User: The target is the CRISPR type III-B/RAMP module-associated protein Cmr5 from Thomasclavelia, or possibly one domain of it.

Target sequence: MNKKNVNAYITTAYDALKDSSMVENNKLTDNYKAQISAFGASIIMGNVKTAIAYFCKNKDKEVIMKVIYKTLKKGSDLKKITGADLFNDVVNETYSKDDVLEAAIAIKLAMNLFEDVEQNRVDE

Starting nanobody, numbered sequentially along the chain: QVQLVESGGGLVQAGGSLRLSCAASGFTFPIVAVYWYRQAPGKEREWVAAIIAFIDRTEYADSVKGRFTISRDNAKNTVYLQMNSLKPEDTAVYYCYVKSLGKYWGQGTQVTVSA

Predicted complex (target, then binder):
């Protein structure tokens, strides 16, 4: 995996998260860090097509697939894309397994730029 | 030792302006992002603005968009919140919050906007 590719996705991943239902008022609306990690593990333990299909069947997780697709396809409109778009573009080899993994990693890193579900004061 | 010092608060009439500063020192790792939050008596703390140095972005809560501007001076390691067209509803203690390797809060500075 190329760190330069992940870095190139981070700004797009931030914008995709900010514009999605995953973020409201600079705050993650659910425990999406765990879910994106589970998605990455599903690709590694199985395959990318199966992992995407599994996440698309759950309405609460499909938003993650939409954000991945927007991260990969700069300029796409979250309101007009679905998890099926990501699946189709992996099947037709527009995006590789590594592209999807790199986007998922960039999204997880960008999540650190928002508040978690519950914000507590940290004194150090 | 990490320190965050907010300043620039005070009493101002509605329609007036204030500029808050958040001076940071003692950080051994790069500052990733700086945020402004505010908390009025009896209310939950709310996010106001962010400057995310890593990706060169500024963001604002809808309630302050167009009136407040966040900026930074890297040479002074200081972030500013320029608050224009102030309203009584903006009355609160304003906190800077710095994300680096950890999460750090300032002590707060009081802003009071009289009608």
């Amino acid at each position: 995996m190329n760190k330069k590719n992940v870095n190139a996705y981070i700004t797009t991943a931030y914008d995709a998260l900010k514009d999605s239902s995953m973020v409201e008022n600079n705050k993650l609306t659910d425990n999406y860090k765990a879910q994106i990690s589970a998605f990455g593990a599903s690709i590694i333990m199985g395959n990318v097509k199966t992992a995407i299909a599994y996440f698309c069947k759950n309405k609460d997780k499909e938003v993650i697939m939409k954000v991945i697709y927007k991260t990969l396809k700069k300029g796409s409109d979250l309101k007009k894309i679905t998890g099926a778009d990501l699946f189709n573009d992996v099947v037709n080899e527009t995006y590789s397994k590594d592209d999807v993994l790199e986007a998922a990693i960039a999204i997880k890193l960008a999540m650190n730029l928002f508040e978690d579900v519950e914000q507590n004061r940290v004194d150090e | 030792q990490v320190q965050l010092v907010e300043s620039g608060g005070g009493l101002v009439q509605a329609g007036g302006s204030l500029r808050l500063s958040c001076a940071a020192s003692g950080f051994t790792f790069p500052i990733v992002a700086v945020y402004w939050y505010r908390q009025a008596p009896g209310k939950e703390r709310e996010w106001v603005a962010a400057i995310i140095a890593f990706i060169d972005r500024t963001e604002y809560a809808d309630s302050v968009k167009g009136r407040f501007t966040i900026s930074r001076d890297n040479a002074k390691n200081t972030v500013y919140l320029q608050m224009n067209s102030l309203k009584p509803e903006d009355t609160a203690v304003y906190y800077c919050y710095v994300k680096s390797l950890g999460k750090y809060w300032g002590q707060g500075t009081q802003v009071t906007v009289s009608a």

Expert: Every structure here, and every effect of a substitution, is computed rather than measured.

User: The first round changes the binder's arginine 57 to proline, tyrosine 97 to proline and tyrosine 104 to threonine. Arg57, in CDR2, forms a salt bridge with target Asp15, while neither CDR3 tyrosine makes steady contact. Is predicted binding better or worse?

Expert: Worse, with no reliable placement on the target. Proline cannot form that salt bridge, and two prolines may also strain the backbone.

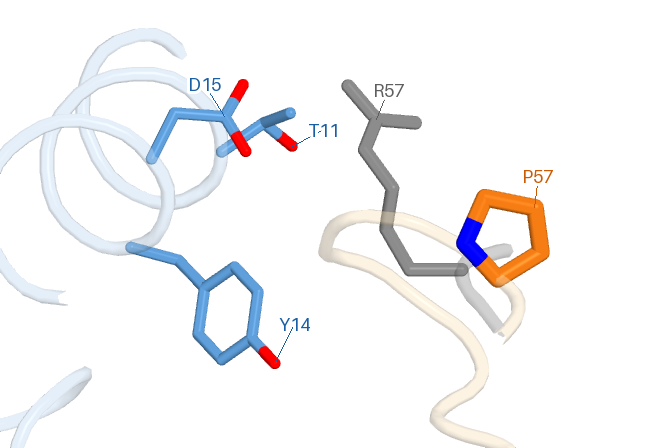
Arginine 57 to proline, overlaid on the earlier pose near target Thr11, Tyr14 and Asp15, with the old side chain gray, the new one orange and target residues blue. Each close-up shows one of several predicted models, with close polar atoms joined by dashes; some don't hold up in repeat predictions, and the text doesn't count them.

User: Are phenylalanine 54 to arginine and arginine 57 to asparagine likely to make the binder stickier? Phe54, also in CDR2, rests against target Ile10, and Arg57 pairs with Asp15.

Expert: No, it is predicted to be less sticky, and its position is uncertain. An arginine at 54 apparently cannot stand in for the one at 57.

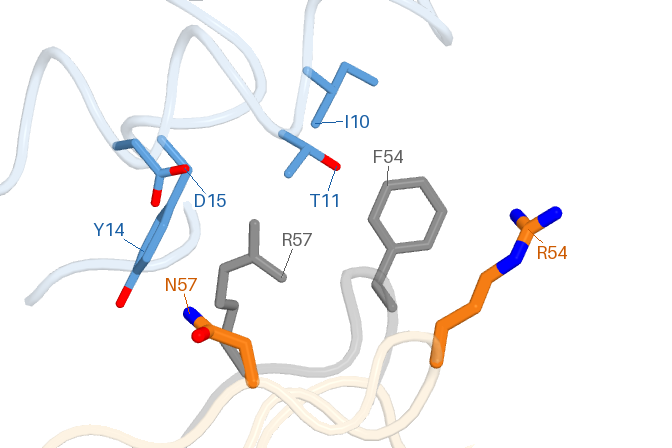
Phenylalanine 54 to arginine and arginine 57 to asparagine, overlaid near target Ile10, Tyr14 and Asp15.

User: Would valine 32 to leucine, isoleucine 55 to threonine and serine 100 to aspartate disrupt binding? Val32 in CDR1 grazes target Leu113, Ile55 in CDR2 lies against target Thr11 and Tyr14, and Ser100 has no steady partner.

Expert: Yes, modelled binding is disrupted, and no clear pose emerges. Smaller, polar threonine may cover that helix poorly, though the other substitutions could contribute.

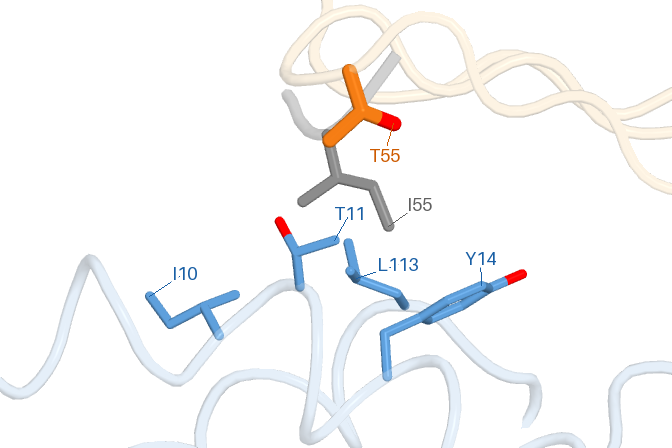
Isoleucine 55 to threonine, overlaid near target Thr11 and Tyr14.

User: With arginine 57 to asparagine, lysine 99 to threonine and tyrosine 104 to threonine, does the binder hold on differently? Arg57 pairs with target Asp15, Lys99 in CDR3 hydrogen-bonds to the backbone of target Asn112 and Phe114, and Tyr104 has no regular contact.

Expert: Yes, it is predicted to lose hold, with no dependable docking. Two long, positive side chains become short and neutral, probably leaving their partners out of reach.

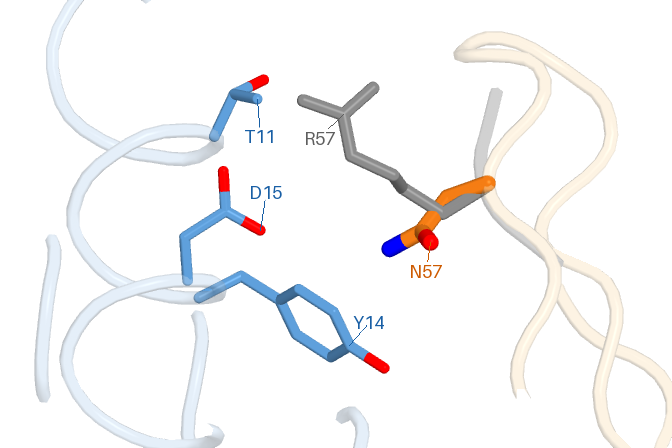
Arginine 57 to asparagine, overlaid near target Tyr14 and Asp15.

User: Would tyrosine 35 to glutamine and arginine 57 to isoleucine leave binding unaffected? Tyr35 in CDR1 touches target Asn26 and hydrogen-bonds to the backbone of target Leu113, while Arg57 bridges to Asp15.

Expert: No, predicted binding drops, and the arrangement is unresolved. Glutamine can hydrogen-bond but lacks the ring's packing surface, and isoleucine has no charge. Either could matter.

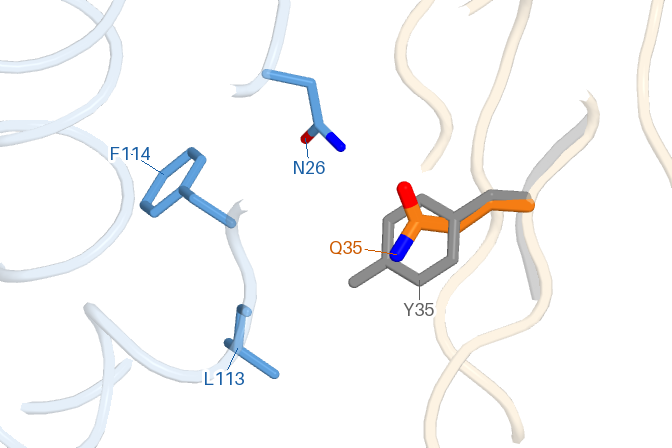
Tyrosine 35 to glutamine, overlaid near target Asn26 and Leu113.

User: Suppose I'm considering arginine 57 to tyrosine with tyrosine 104 to phenylalanine. Only Arg57 has a steady partner, target Asp15. Is this better or worse than the running best?

Expert: Worse by prediction, without a trustworthy pose. Position 104 loses only a hydroxyl, so the missing salt bridge is the likelier cause.

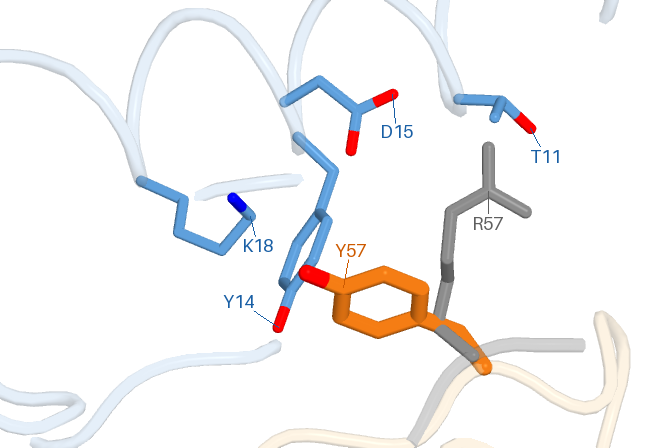
Arginine 57 to tyrosine, overlaid near target Tyr14, Asp15 and Lys18.

User: Are valine 32 to phenylalanine and tyrosine 97 to glutamine likely to make it stickier? Val32 just brushes target Leu113, and Tyr97 makes no lasting contact.

Expert: No, it is expected to be less sticky, and no placement stands out. The old contacts explain little. Both larger residues tried at 32 may crowd their surroundings, but neither comes alone.

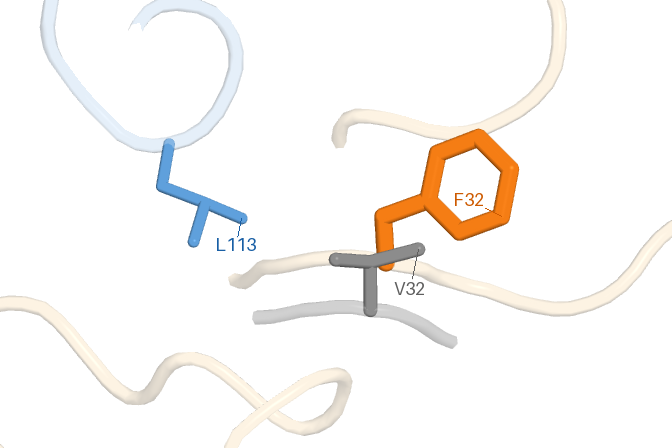
Valine 32 to phenylalanine, beside target Leu113.

User: Would tyrosine 35 to arginine and arginine 57 to serine disrupt binding? Tyr35 meets target Asn26 and Leu113, and Arg57 meets Asp15.

Expert: Yes, computed binding suffers, and the pose is doubtful. Serine is too short and uncharged to replace the salt bridge, and flexible arginine may be a poor substitute for a flat ring.

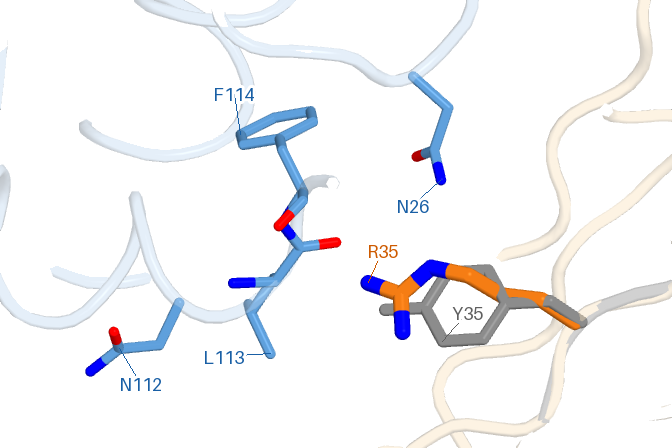
Tyrosine 35 to arginine, overlaid near target Asn26, Asn112 and Leu113.

User: With isoleucine 52 to valine and glutamate 59 to aspartate, both in CDR2, does the hold change? Ile52 sits against target Tyr14 and Leu113, and Glu59 against target Tyr14 and Lys18.

Expert: Yes, it is predicted to hold on better, and this becomes the running best. Val52 keeps both partners, while Asp59 touches only Lys18. The binder's Phe54 now reaches target Leu113, and Arg57 leans on target Tyr14. Trimming each side chain by one carbon may let the loop settle closer.

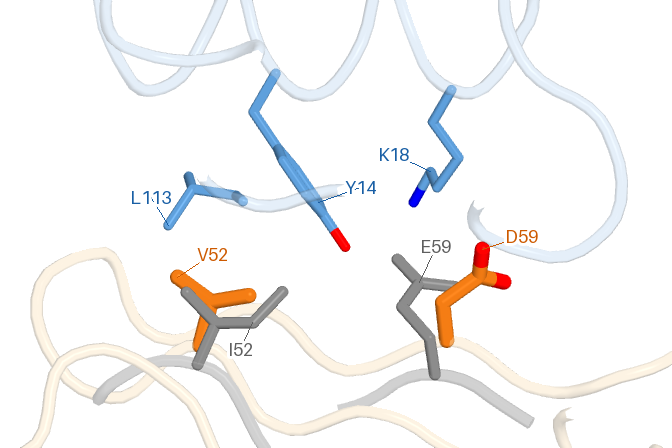
Isoleucine 52 to valine and glutamate 59 to aspartate, with target Tyr14, Lys18 and Leu113.

User: Would aspartate 59 to valine, lysine 99 to aspartate and tyrosine 104 to isoleucine leave binding unaffected? Asp59 touches target Lys18, Lys99 bonds to the target backbone at Asn112 and Phe114, and Tyr104 has no steady partner.

Expert: No, predicted binding drops sharply, with no credible pose. Aspartate cannot donate hydrogen bonds to backbone carbonyls as lysine can, and valine gives up a negative charge near Lys18. Both may cost something.

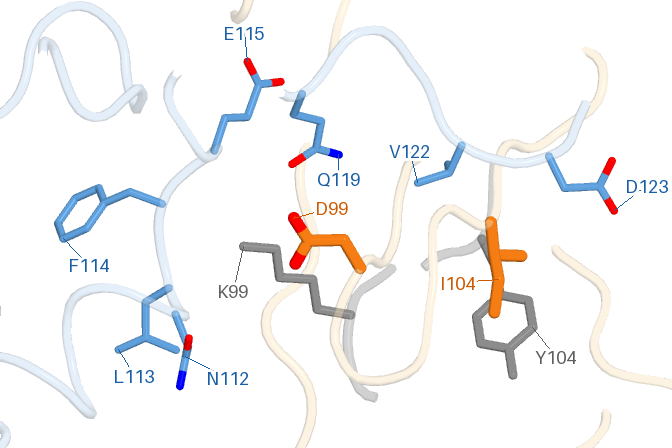
Lysine 99 to aspartate and tyrosine 104 to isoleucine, overlaid near target Asn112, Phe114 and Glu115.

User: How do lysine 99 to tyrosine and lysine 103 to valine compare with the running best? Lys99 makes those backbone bonds, and Lys103 in CDR3 only skims target Gln119 and Asp123.

Expert: Predicted binding is far worse, and the docking is uncertain. Lys99 has more contact to lose, but removing two positive charges near an acidic stretch of the target may also hurt.

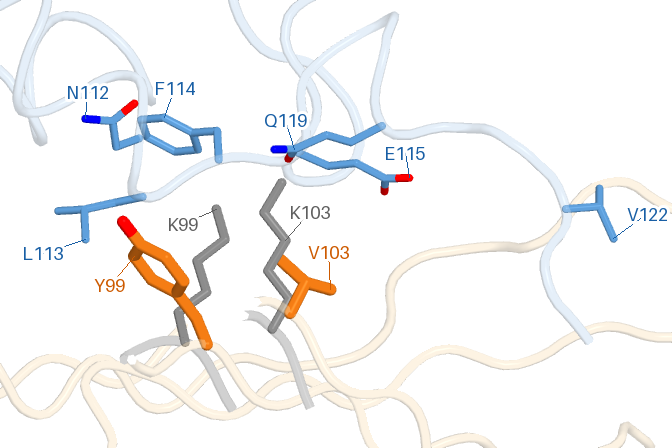
Lysine 99 to tyrosine and lysine 103 to valine, near target Asn112, Phe114, Glu115 and Gln119.

User: Are alanine 53 to isoleucine and isoleucine 55 to leucine likely to make it stickier? Ala53 in CDR2 has no steady contact, and Ile55 covers target Thr11 and Tyr14.

Expert: Yes, it is predicted to be stickier, so both substitutions carry forward. Leu55 keeps those partners and adds target Ile10, perhaps because branching farther from the backbone fits the helix better. Ile53 still has no regular partner, though it could help indirectly.

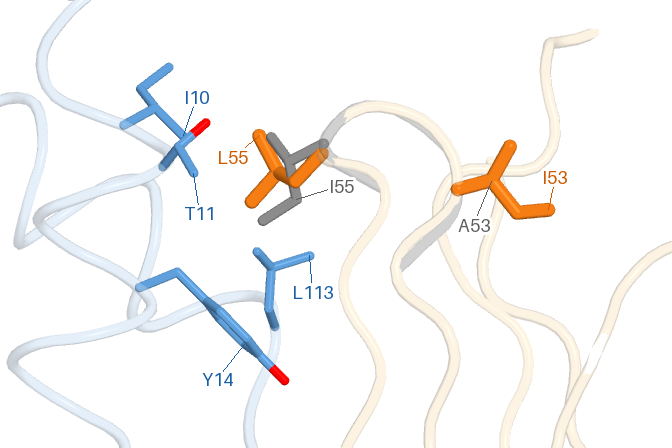
Alanine 53 to isoleucine and isoleucine 55 to leucine, with target Ile10, Thr11, Tyr14 and Leu113.

User: Would phenylalanine 29 to tyrosine, phenylalanine 54 to glutamate and leucine 101 to arginine disrupt binding? Phe54 lies against target Ile10 and Leu113, while Phe29 in CDR1 and Leu101 in CDR3 make no steady contact.

Expert: No, they enhance predicted binding, and all three join the running best. None of the new residues touches the target consistently, so contacts do not explain the gain. Phe54 appears dispensable here, perhaps because Leu55 and Val52 cover its partners.

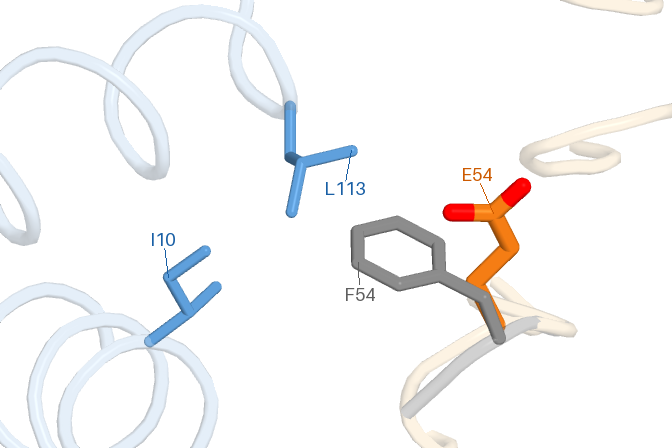
Phenylalanine 54 to glutamate, near target Ile10 and Leu113.

User: With threonine 58 to serine and aspartate 59 to glutamate, does it hold on differently? Thr58 in CDR2 grazes target Lys18, and Asp59 rests against it.

Expert: Yes, it is predicted to lose much of its hold. Ser58 has no steady contact. Glu59 touches target Tyr14 and Lys18 but brings its negative charge close to target Asp15. Arg57 stops packing against Asp15, although Lys99 regains a bond to the backbone of target Phe114. Repulsion from the longer acid is plausible, and fits the earlier gain with aspartate, but neither round isolates position 59.

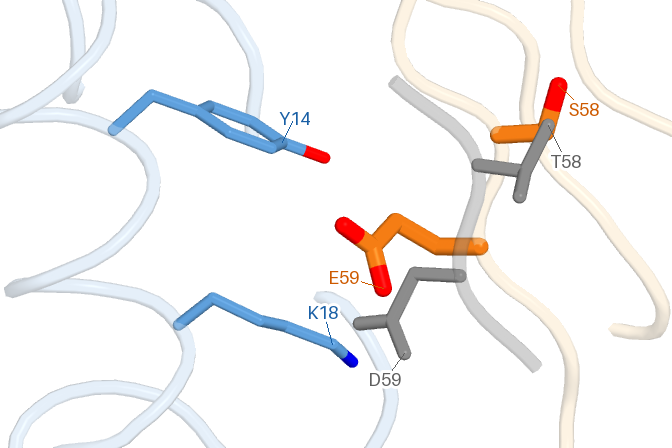
Threonine 58 to serine and aspartate 59 to glutamate, with target Tyr14 and Lys18.

User: Would tyrosine 35 to glutamate and arginine 57 to glycine leave binding unaffected? Tyr35 contacts target Asn26 and Leu113, and Arg57 lies along target Tyr14 and Asp15, keeping its salt bridge.

Expert: No, predicted binding falls steeply, with no settled pose. Glycine offers neither packing nor charge, and glutamate lacks tyrosine's ring and hydrogen-bond donor.

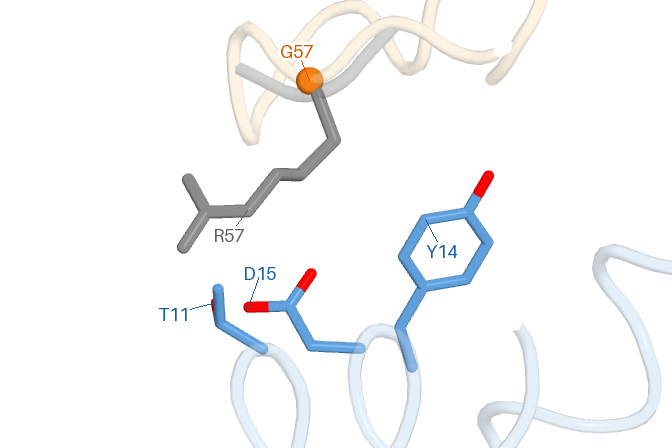
Arginine 57 to glycine, overlaid near target Tyr14 and Asp15.

User: Are tyrosine 35 to valine and valine 52 to methionine better or worse than the running best? Tyr35 meets target Asn26 and Leu113, and Val52 meets target Tyr14 and Leu113.

Expert: Far worse in the prediction, which finds no convincing placement. Valine cannot make Tyr35's hydrogen bond, and methionine may be too long for the space at 52.

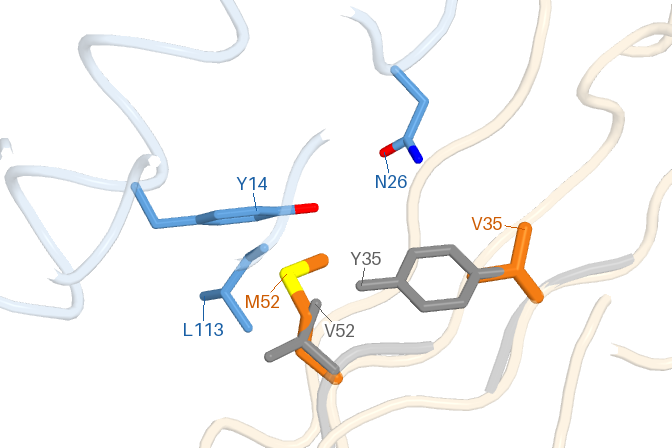
Tyrosine 35 to valine and valine 52 to methionine, overlaid near target Tyr14, Asn26 and Leu113.

User: Which design comes out best, and what does this target want?

Expert: The best carries Tyr29, Val52, Ile53, Glu54, Leu55, Asp59 and Arg101. Its predicted binding is far better than the starting design's, though the modelled interface is only moderately certain.

Its sequence: QVQLVESGGGLVQAGGSLRLSCAASGFTYPIVAVYWYRQAPGKEREWVAAIVIELDRTDYADSVKGRFTISRDNAKNTVYLQMNSLKPEDTAVYYCYVKSRGKYWGQGTQVTVSA

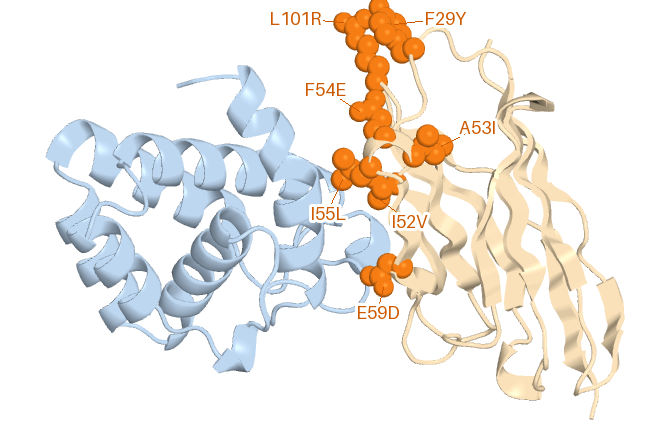
The whole final complex, with the target pale blue, the binder pale orange and side chains that differ from the start as orange spheres.

Along the target's helix, the predictions favor compact hydrophobic side chains: binder Val52 against Tyr14 and Leu113, and Leu55 against Ile10, Thr11 and Tyr14. They also favor a long positive residue, Arg57, opposite target Asp15, and a short acid, Asp59, beside target Lys18.

Elsewhere, they favor keeping Tyr35's ring against target Asn26 and its hydroxyl at the Leu113 backbone, with Lys99 donating a hydrogen bond to the backbone of target Asn112. Framework Tyr37 bonds to target Glu115 and Trp47 rests on target Asn25 and Asn26, though neither is varied.

The predictions argue against replacing Tyr35, Arg57 or Lys99 and, more tentatively, against extra bulk at 32 or 52, a small polar residue at 55 and a longer acid at 59. Every round combines substitutions, so each preference remains an inference.